The target was a GIY-YIG nuclease family protein from Eubacteriales.

Target sequence: MVRIRISENLILIKQEFTDKIIIDEDIENQPKGNRGIYGLFIIENDFKECAYIGKSEIISSRITNHLYKIIDGNHAVIKLNKAFLDKESKILCEFVEPVEYRFDNYYKDAQRLASRECYWIDKYQEINQCIEQVPEGRRPDKNWWNEQAKK

Starting minibinder sequence: MKKLYAVRIVQESEEGKDPALNIGFKDEDQEESFDAFVKRIKEENPNAVLQKYSYSDLEKKYGKKMLKVINKKALKEEGIDPEEVELKDPN

Predicted structure:
Amino acid sequence: MVRIRISENLILIKQEFTDKIIIDEDIENQPKGNRGIYGLFIIENDFKECAYIGKSEIISSRITNHLYKIIDGNHAVIKLNKAFLDKESKILCEFVEPVEYRFDNYYKDAQRLASRECYWIDKYQEINQCIEQVPEGRRPDKNWWNEQAKK
Amino acid sequence: MKKLYAVRIVQESEEGKDPALNIGFKDEDQEESFDAFVKRIKEENPNAVLQKYSYSDLEKKYGKKMLKVINKKALKEEGIDPEEVELKDPN
Repeated sequence: MVRIRISENLILIKQEFTDKIIIDEDIENQPKGNRGIYGLFIIENDFKECAYIGKSEIISSRITNHLYKIIDGNHAVIKLNKAFLDKESKILCEFVEPVEYRFDNYYKDAQRLASRECYWIDKYQEINQCIEQVPEGRRPDKNWWNEQAKK
Repeated sequence: MKKLYAVRIVQESEEGKDPALNIGFKDEDQEESFDAFVKRIKEENPNAVLQKYSYSDLEKKYGKKMLKVINKKALKEEGIDPEEVELKDPN
């Protein structure tokens, strides 16, 4: 009987799909300690496009599950499935922002993590990236919010 | 070269540890039933929480390509040539 730790699957993916998947060393080297915001990017001809932003208490575990879906062609972000099959594209898994625990309250730390995820999604959507992602339902129109907040 | 292996992948769950897949291969020709095989594994790992997965459940969880990679690694660690076996769901 052979025992394979789930954390070791990220290494297996990197080894098997070397030509298609690039994993940030900050994710790979800290399999249990990475809390924060990560991104899935498509690299083509030195151009980097954000396809997905996520949050996690354990980024390496979350990234591994994303990669299962991408490799099988069943990720919800269709761009990632296509990029995996495209000879000219690679997928970069990147550690975007550490979000360490700061409060003595679970709810406040969870809200802080979710807030940073939304910040990065907004940041990339402003440049027409990450457009297939709506992280907790639809967002209000920014122009509408600007008008209402000024009143 | 027709060997039929029953693949049963068992996930171990332990406090403060990474989840793990325990992968066992059973030769179809062995008299030991699949349930007896699982019972023996439990006896060898008394503190493990064992979950029984069908091969279809594992394909849904990991996808076909990644499951092949995992099985290939496990077969090689058992000293089994992956090209000489056919993996099937247990009966």

All structures and binding effects described here came from computational prediction, not from measurement.

The first design carried E77W, in the binder's third helix, and was predicted to bind more weakly than the starting sequence. Glu77 had rested against the target's Val2. The tryptophan variant could not be placed reliably on the target, so its contacts were unknown, but the indole may have been too bulky for that spot.

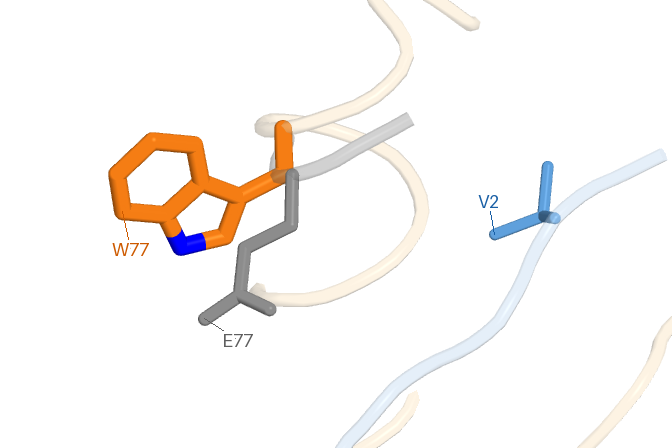
E77W beside target Val2, with the old side chain in gray, the new one in orange and the target in blue. Each close-up shows one of several predicted models, with close polar atoms joined by dashes; a bond that most other predictions lack is treated as absent in the text.

M66H, in the same helix, was computed to be unfavorable. Met66 had nestled among the target's Asn9, Leu12, Ile13 and Tyr68, whereas histidine gave no dependable model of the complex. This largely hydrophobic patch probably suited a flexible, nonpolar chain better than a polar ring.

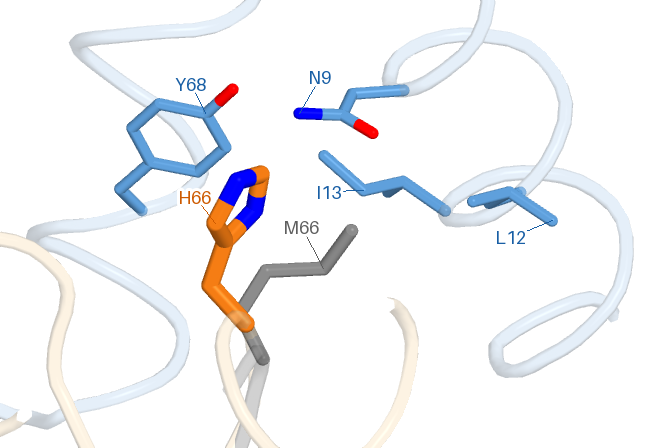
M66H overlaid on the parent's pose, with target Asn9, Leu12, Ile13 and Tyr68.

The mutation K64M was predicted to diminish binding. Lys64, early in the third helix, had made a backbone hydrogen bond to the target's Asp72. Methionine could in principle make the same bond, yet the variant's placement was uncertain. Lysine's positive charge may have helped near the acidic aspartate.

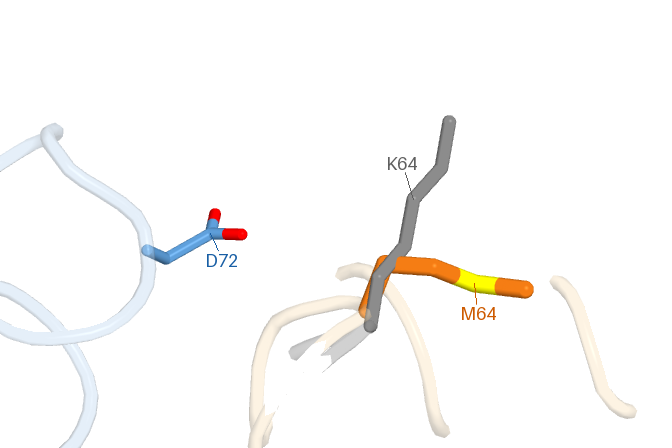
K64M next to target Asp72.

A design combining G24K, K64M and I70L was predicted to bind more weakly than the parent sequence. Gly24, in the binder's second strand, had made no lasting target contact, while Ile70, in the third helix, had only grazed the target's Ile4 and Asn9. No trustworthy bound arrangement emerged. Since K64M had been unfavorable alone, the result said little about the other two mutations.

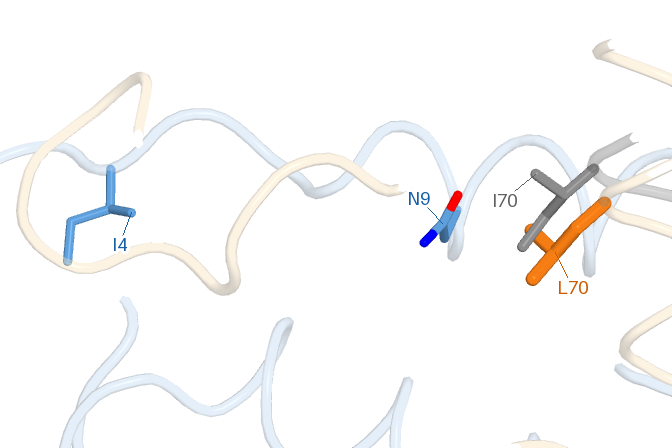
I70L with target Ile4 and Asn9.

A20T, in the second strand, left predicted binding about the same. Ala20 had lain against the target's Arg3 and Arg5. Threonine kept only the Arg3 contact, while the binder's Gln11 gained a hydrogen bond to that arginine. Loss and gain may have balanced, and the mutation was not kept.

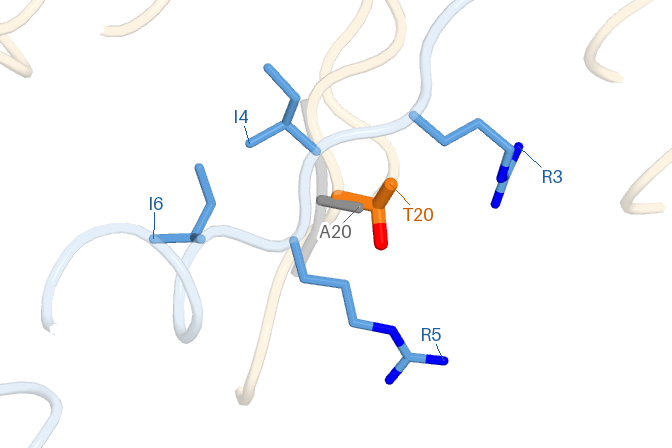
A20T alongside target Arg3, Ile4, Arg5 and Ile6.

The loop mutation D18E was computed to be roughly neutral. Asp18 had formed a backbone hydrogen bond to the target's Arg5 and a hydrogen bond to its Ser7. The longer glutamate lost the Arg5 bond, but still bonded to Ser7 and also leaned against it, which perhaps compensated. The parent sequence retained aspartate.

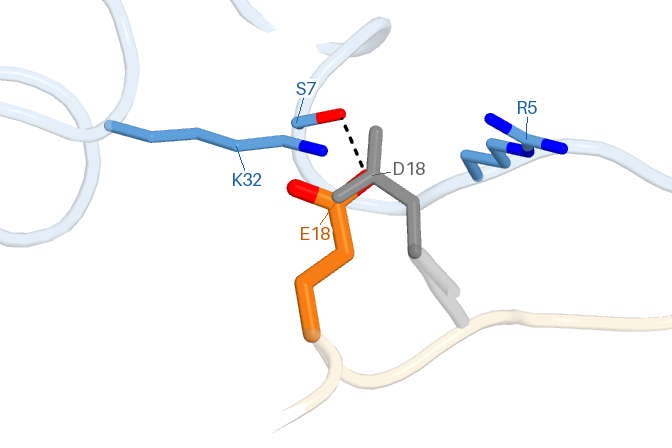
D18E with target Arg5, Ser7 and Lys32.

With M66I, the binder was predicted to bind more weakly. Methionine's contacts with the target's Asn9, Leu12, Ile13 and Tyr68 gave way to a poorly defined complex. Isoleucine is hydrophobic but branches close to the backbone. Together with the histidine result, this suggested that the patch needed methionine's reach and flexibility as well as a nonpolar surface.

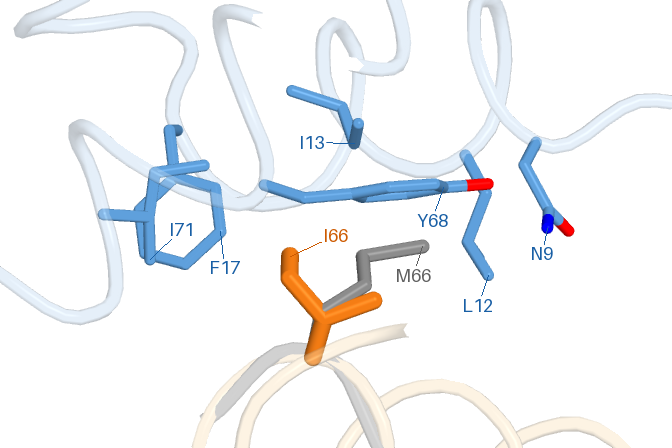
M66I among target Asn9, Leu12, Ile13, Phe17, Tyr68 and Ile71.

K64V was computed to be unfavorable. The model was too uncertain to show whether the backbone bond to the target's Asp72 survived. Valine is a poor helix former, but helix-friendly methionine had also fared worse, so losing the charged, polar side chain was the likelier shared cause.

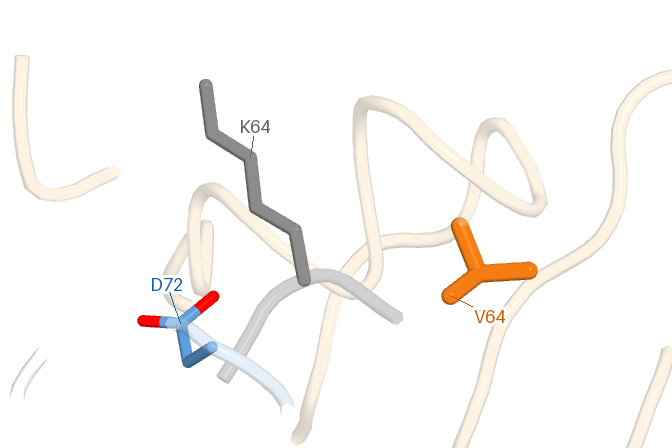
K64V superimposed on the parent's pose, near target Asp72.

G63K, in the loop leading into the third helix, was predicted to diminish binding. Gly63 had only brushed the target's Asp72, and the lysine variant had no clear binding mode. That faint contact hardly explained the result; the turn may have required backbone angles that glycine adopts most easily.

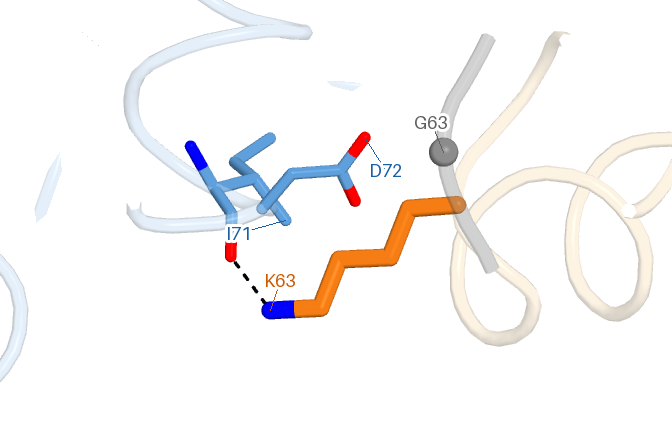
G63K near target Ile71 and Asp72.

The design bearing V69N was predicted to bind more weakly. From the third helix, Val69 had pressed against the target's Leu12 and Glu16, but asparagine's contacts could not be established. A polar amide was probably a poor partner for leucine, and asparagine also tends to destabilize helices.

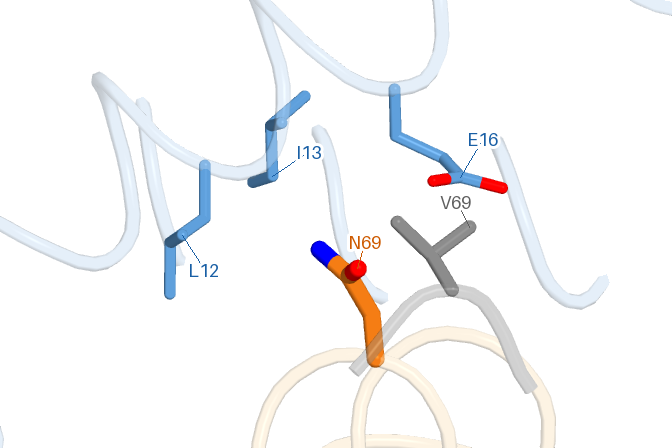
V69N with target Leu12, Ile13 and Glu16.

L4K, D29N and N45Y, introduced together, were predicted to boost binding greatly. Neither position 4, in the binder's first strand, nor position 29, in a loop, touched the target consistently before or after. The loop residue Asn45 had scarcely reached the target's Met1, whereas Tyr45 lay against the target's Arg3 and hydrogen-bonded to it. The binder's Gln11 also gained contact with the target's Ile6. Tyrosine suits arginine because it offers both a flat ring and a hydroxyl, but no design isolated N45Y, so the credit belonged to the set. All three mutations entered the parent sequence.

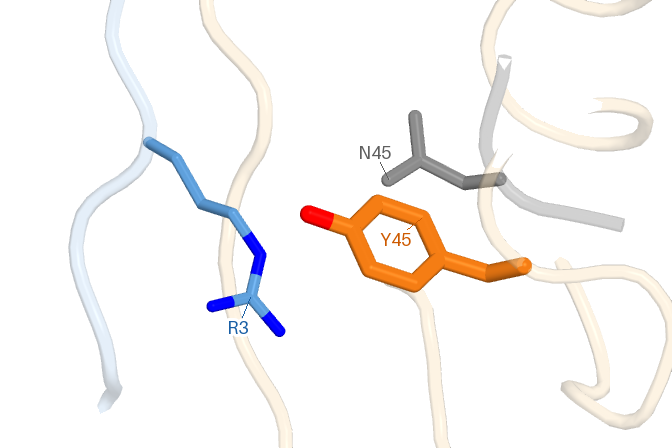
N45Y and target Arg3, with the earlier binder overlaid on the new pose.

On this new parent sequence, K65G was computed to be strongly unfavorable. Lys65 had leaned on the target's Ile71, presumably through the hydrocarbon part of its side chain, and the glycine variant could not be positioned with confidence. Removing the side chain likely cost that packing and loosened the third helix.

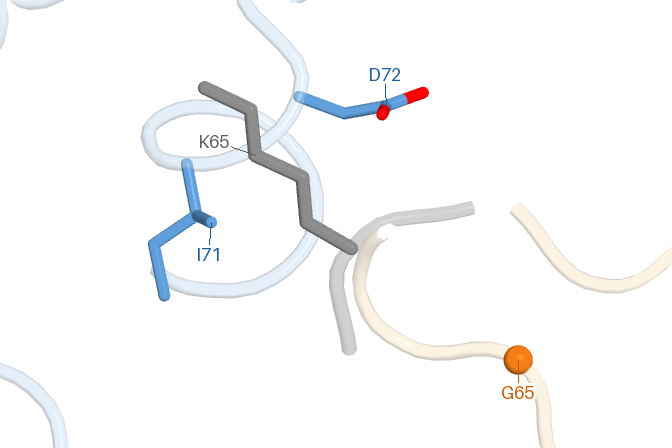
K65G overlaid on the parent's pose, with target Ile71 and Asp72.

A74W was predicted to diminish binding sharply. Ala74, in the third helix, had sat against the target's Val2, while tryptophan yielded no reliable complex. Where a methyl group already reached the target, there was probably no room for an indole.

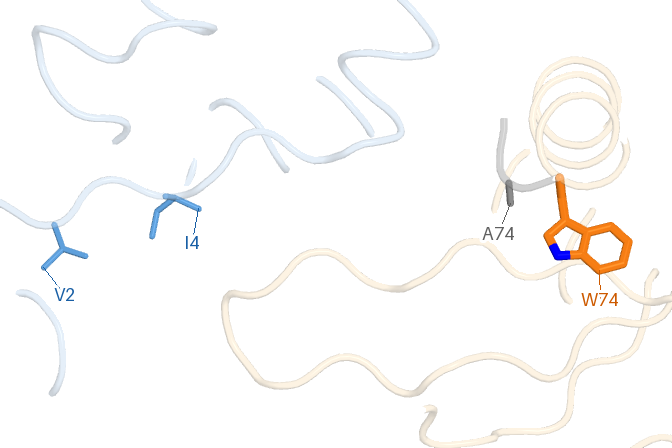
A74W beside target Val2 and Ile4.

The design with F34K, in the first helix, was predicted to bind far more tightly. Neither phenylalanine nor lysine made a persistent target contact there. Elsewhere, the binder's Asn22 gained packing against the target's Met1, and the binder's Glu78 lost it. These shifts did not explain so large an effect, although the mutation may have altered how the binder's own fold settled. Lys34 was carried forward.

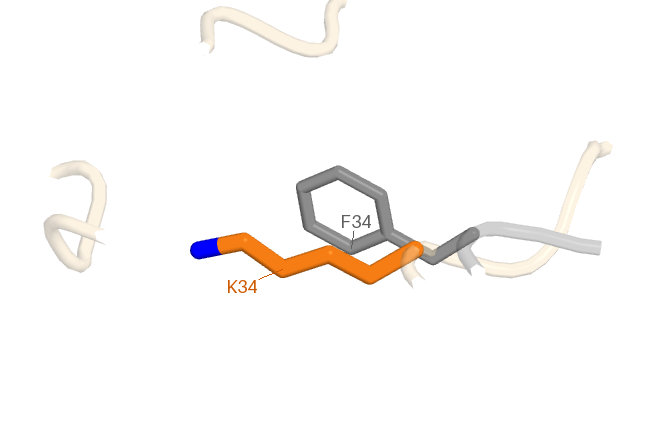
F34K, with no target residue near enough to be drawn.

E77D was computed to be highly unfavorable. Glu77 had touched the target's Val2, but aspartate, with the same charge and one less methylene, made no steady contact. The binder's Asp18 also lost its hydrogen bond to target Ser7, its Lys72 lost a salt bridge to target Glu16, and its Val69 shifted from target Phe17 to Leu12. With tryptophan also disfavored, the position seemed to need glutamate's long, slender shape.

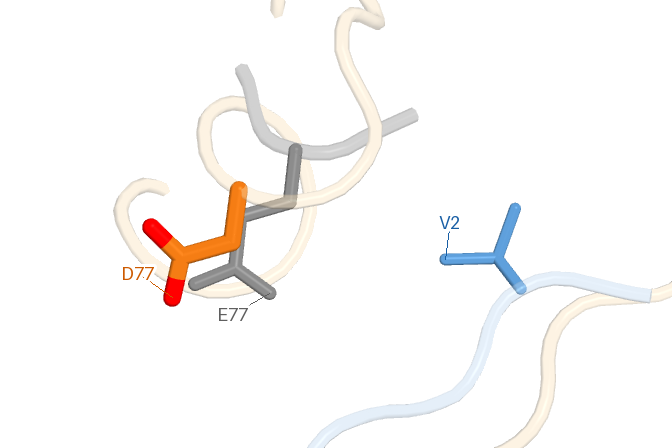
E77D near target Val2.

Y62F, in the second helix, was predicted to boost binding. In the parent sequence, Tyr62 had contacted the target's Tyr68; Phe62 kept that contact and also engaged the target's Ile6. Dropping the hydroxyl plausibly let the ring fit these hydrophobic neighbors better. Farther away, binder Glu14 gained a salt bridge to target Arg3 and binder Glu44 met target Met1, although binder Lys17 came close to the like-charged target Arg5. The mutation was kept.

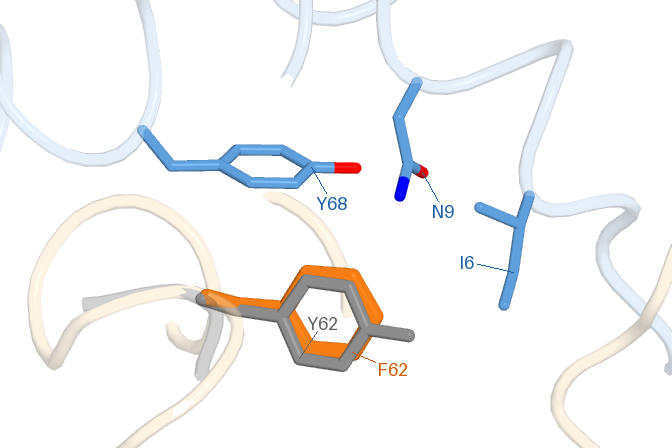
Y62F with target Ile6, Asn9 and Tyr68.

The best design overall thus carried L4K, D29N, F34K, N45Y and Y62F, and was predicted to bind far more tightly than the starting minibinder, with a confidently modelled interface.

Final sequence: MKKKYAVRIVQESEEGKDPALNIGFKDENQEESKDAFVKRIKEEYPNAVLQKYSYSDLEKKFGKKMLKVINKKALKEEGIDPEEVELKDPN

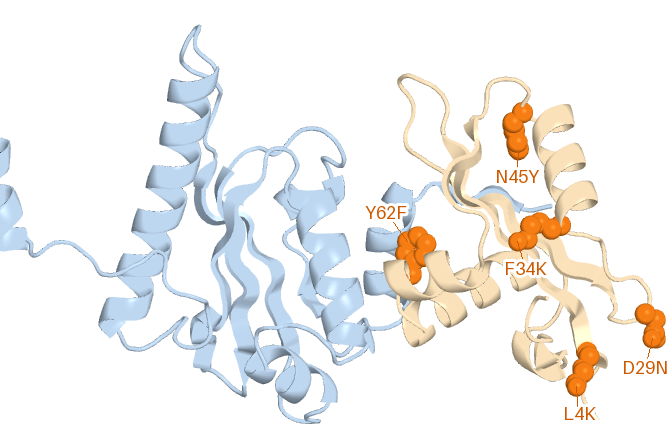
The whole final complex, with the target in pale blue, the binder in pale orange and the side chains changed from the start as orange spheres.

Taken together, the predictions favored a binder that paired with the target's N-terminal strand, using backbone hydrogen bonds from Pro19, Leu21 and Ile23 to the target's Ile6, Ile4 and Val2. Along this edge, binder position 18 accepted either acidic residue, and position 20 accepted alanine or threonine. In the best model, the target's Arg3 was met by the binder's acidic Glu12 and Glu14 and aromatic Tyr45, though none was tested alone. Away from the interface, lysine was strongly preferred to phenylalanine at position 34.

On the binder's second and third helices, the predictions favored a nonpolar ring at 62, flexible methionine at 66, lysines at 64 and 65 near the target's Asp72 and Ile71, and hydrophobic valine at 69. Against the target's Val2, they favored small Ala74 and full-length Glu77. The changes to avoid were added bulk at 74 or 77, shortened side chains at 65 or 77, a polar ring or branched chain at 66, a polar amide at 69, nonpolar replacements for Lys64, and loss of the loop glycine at 63.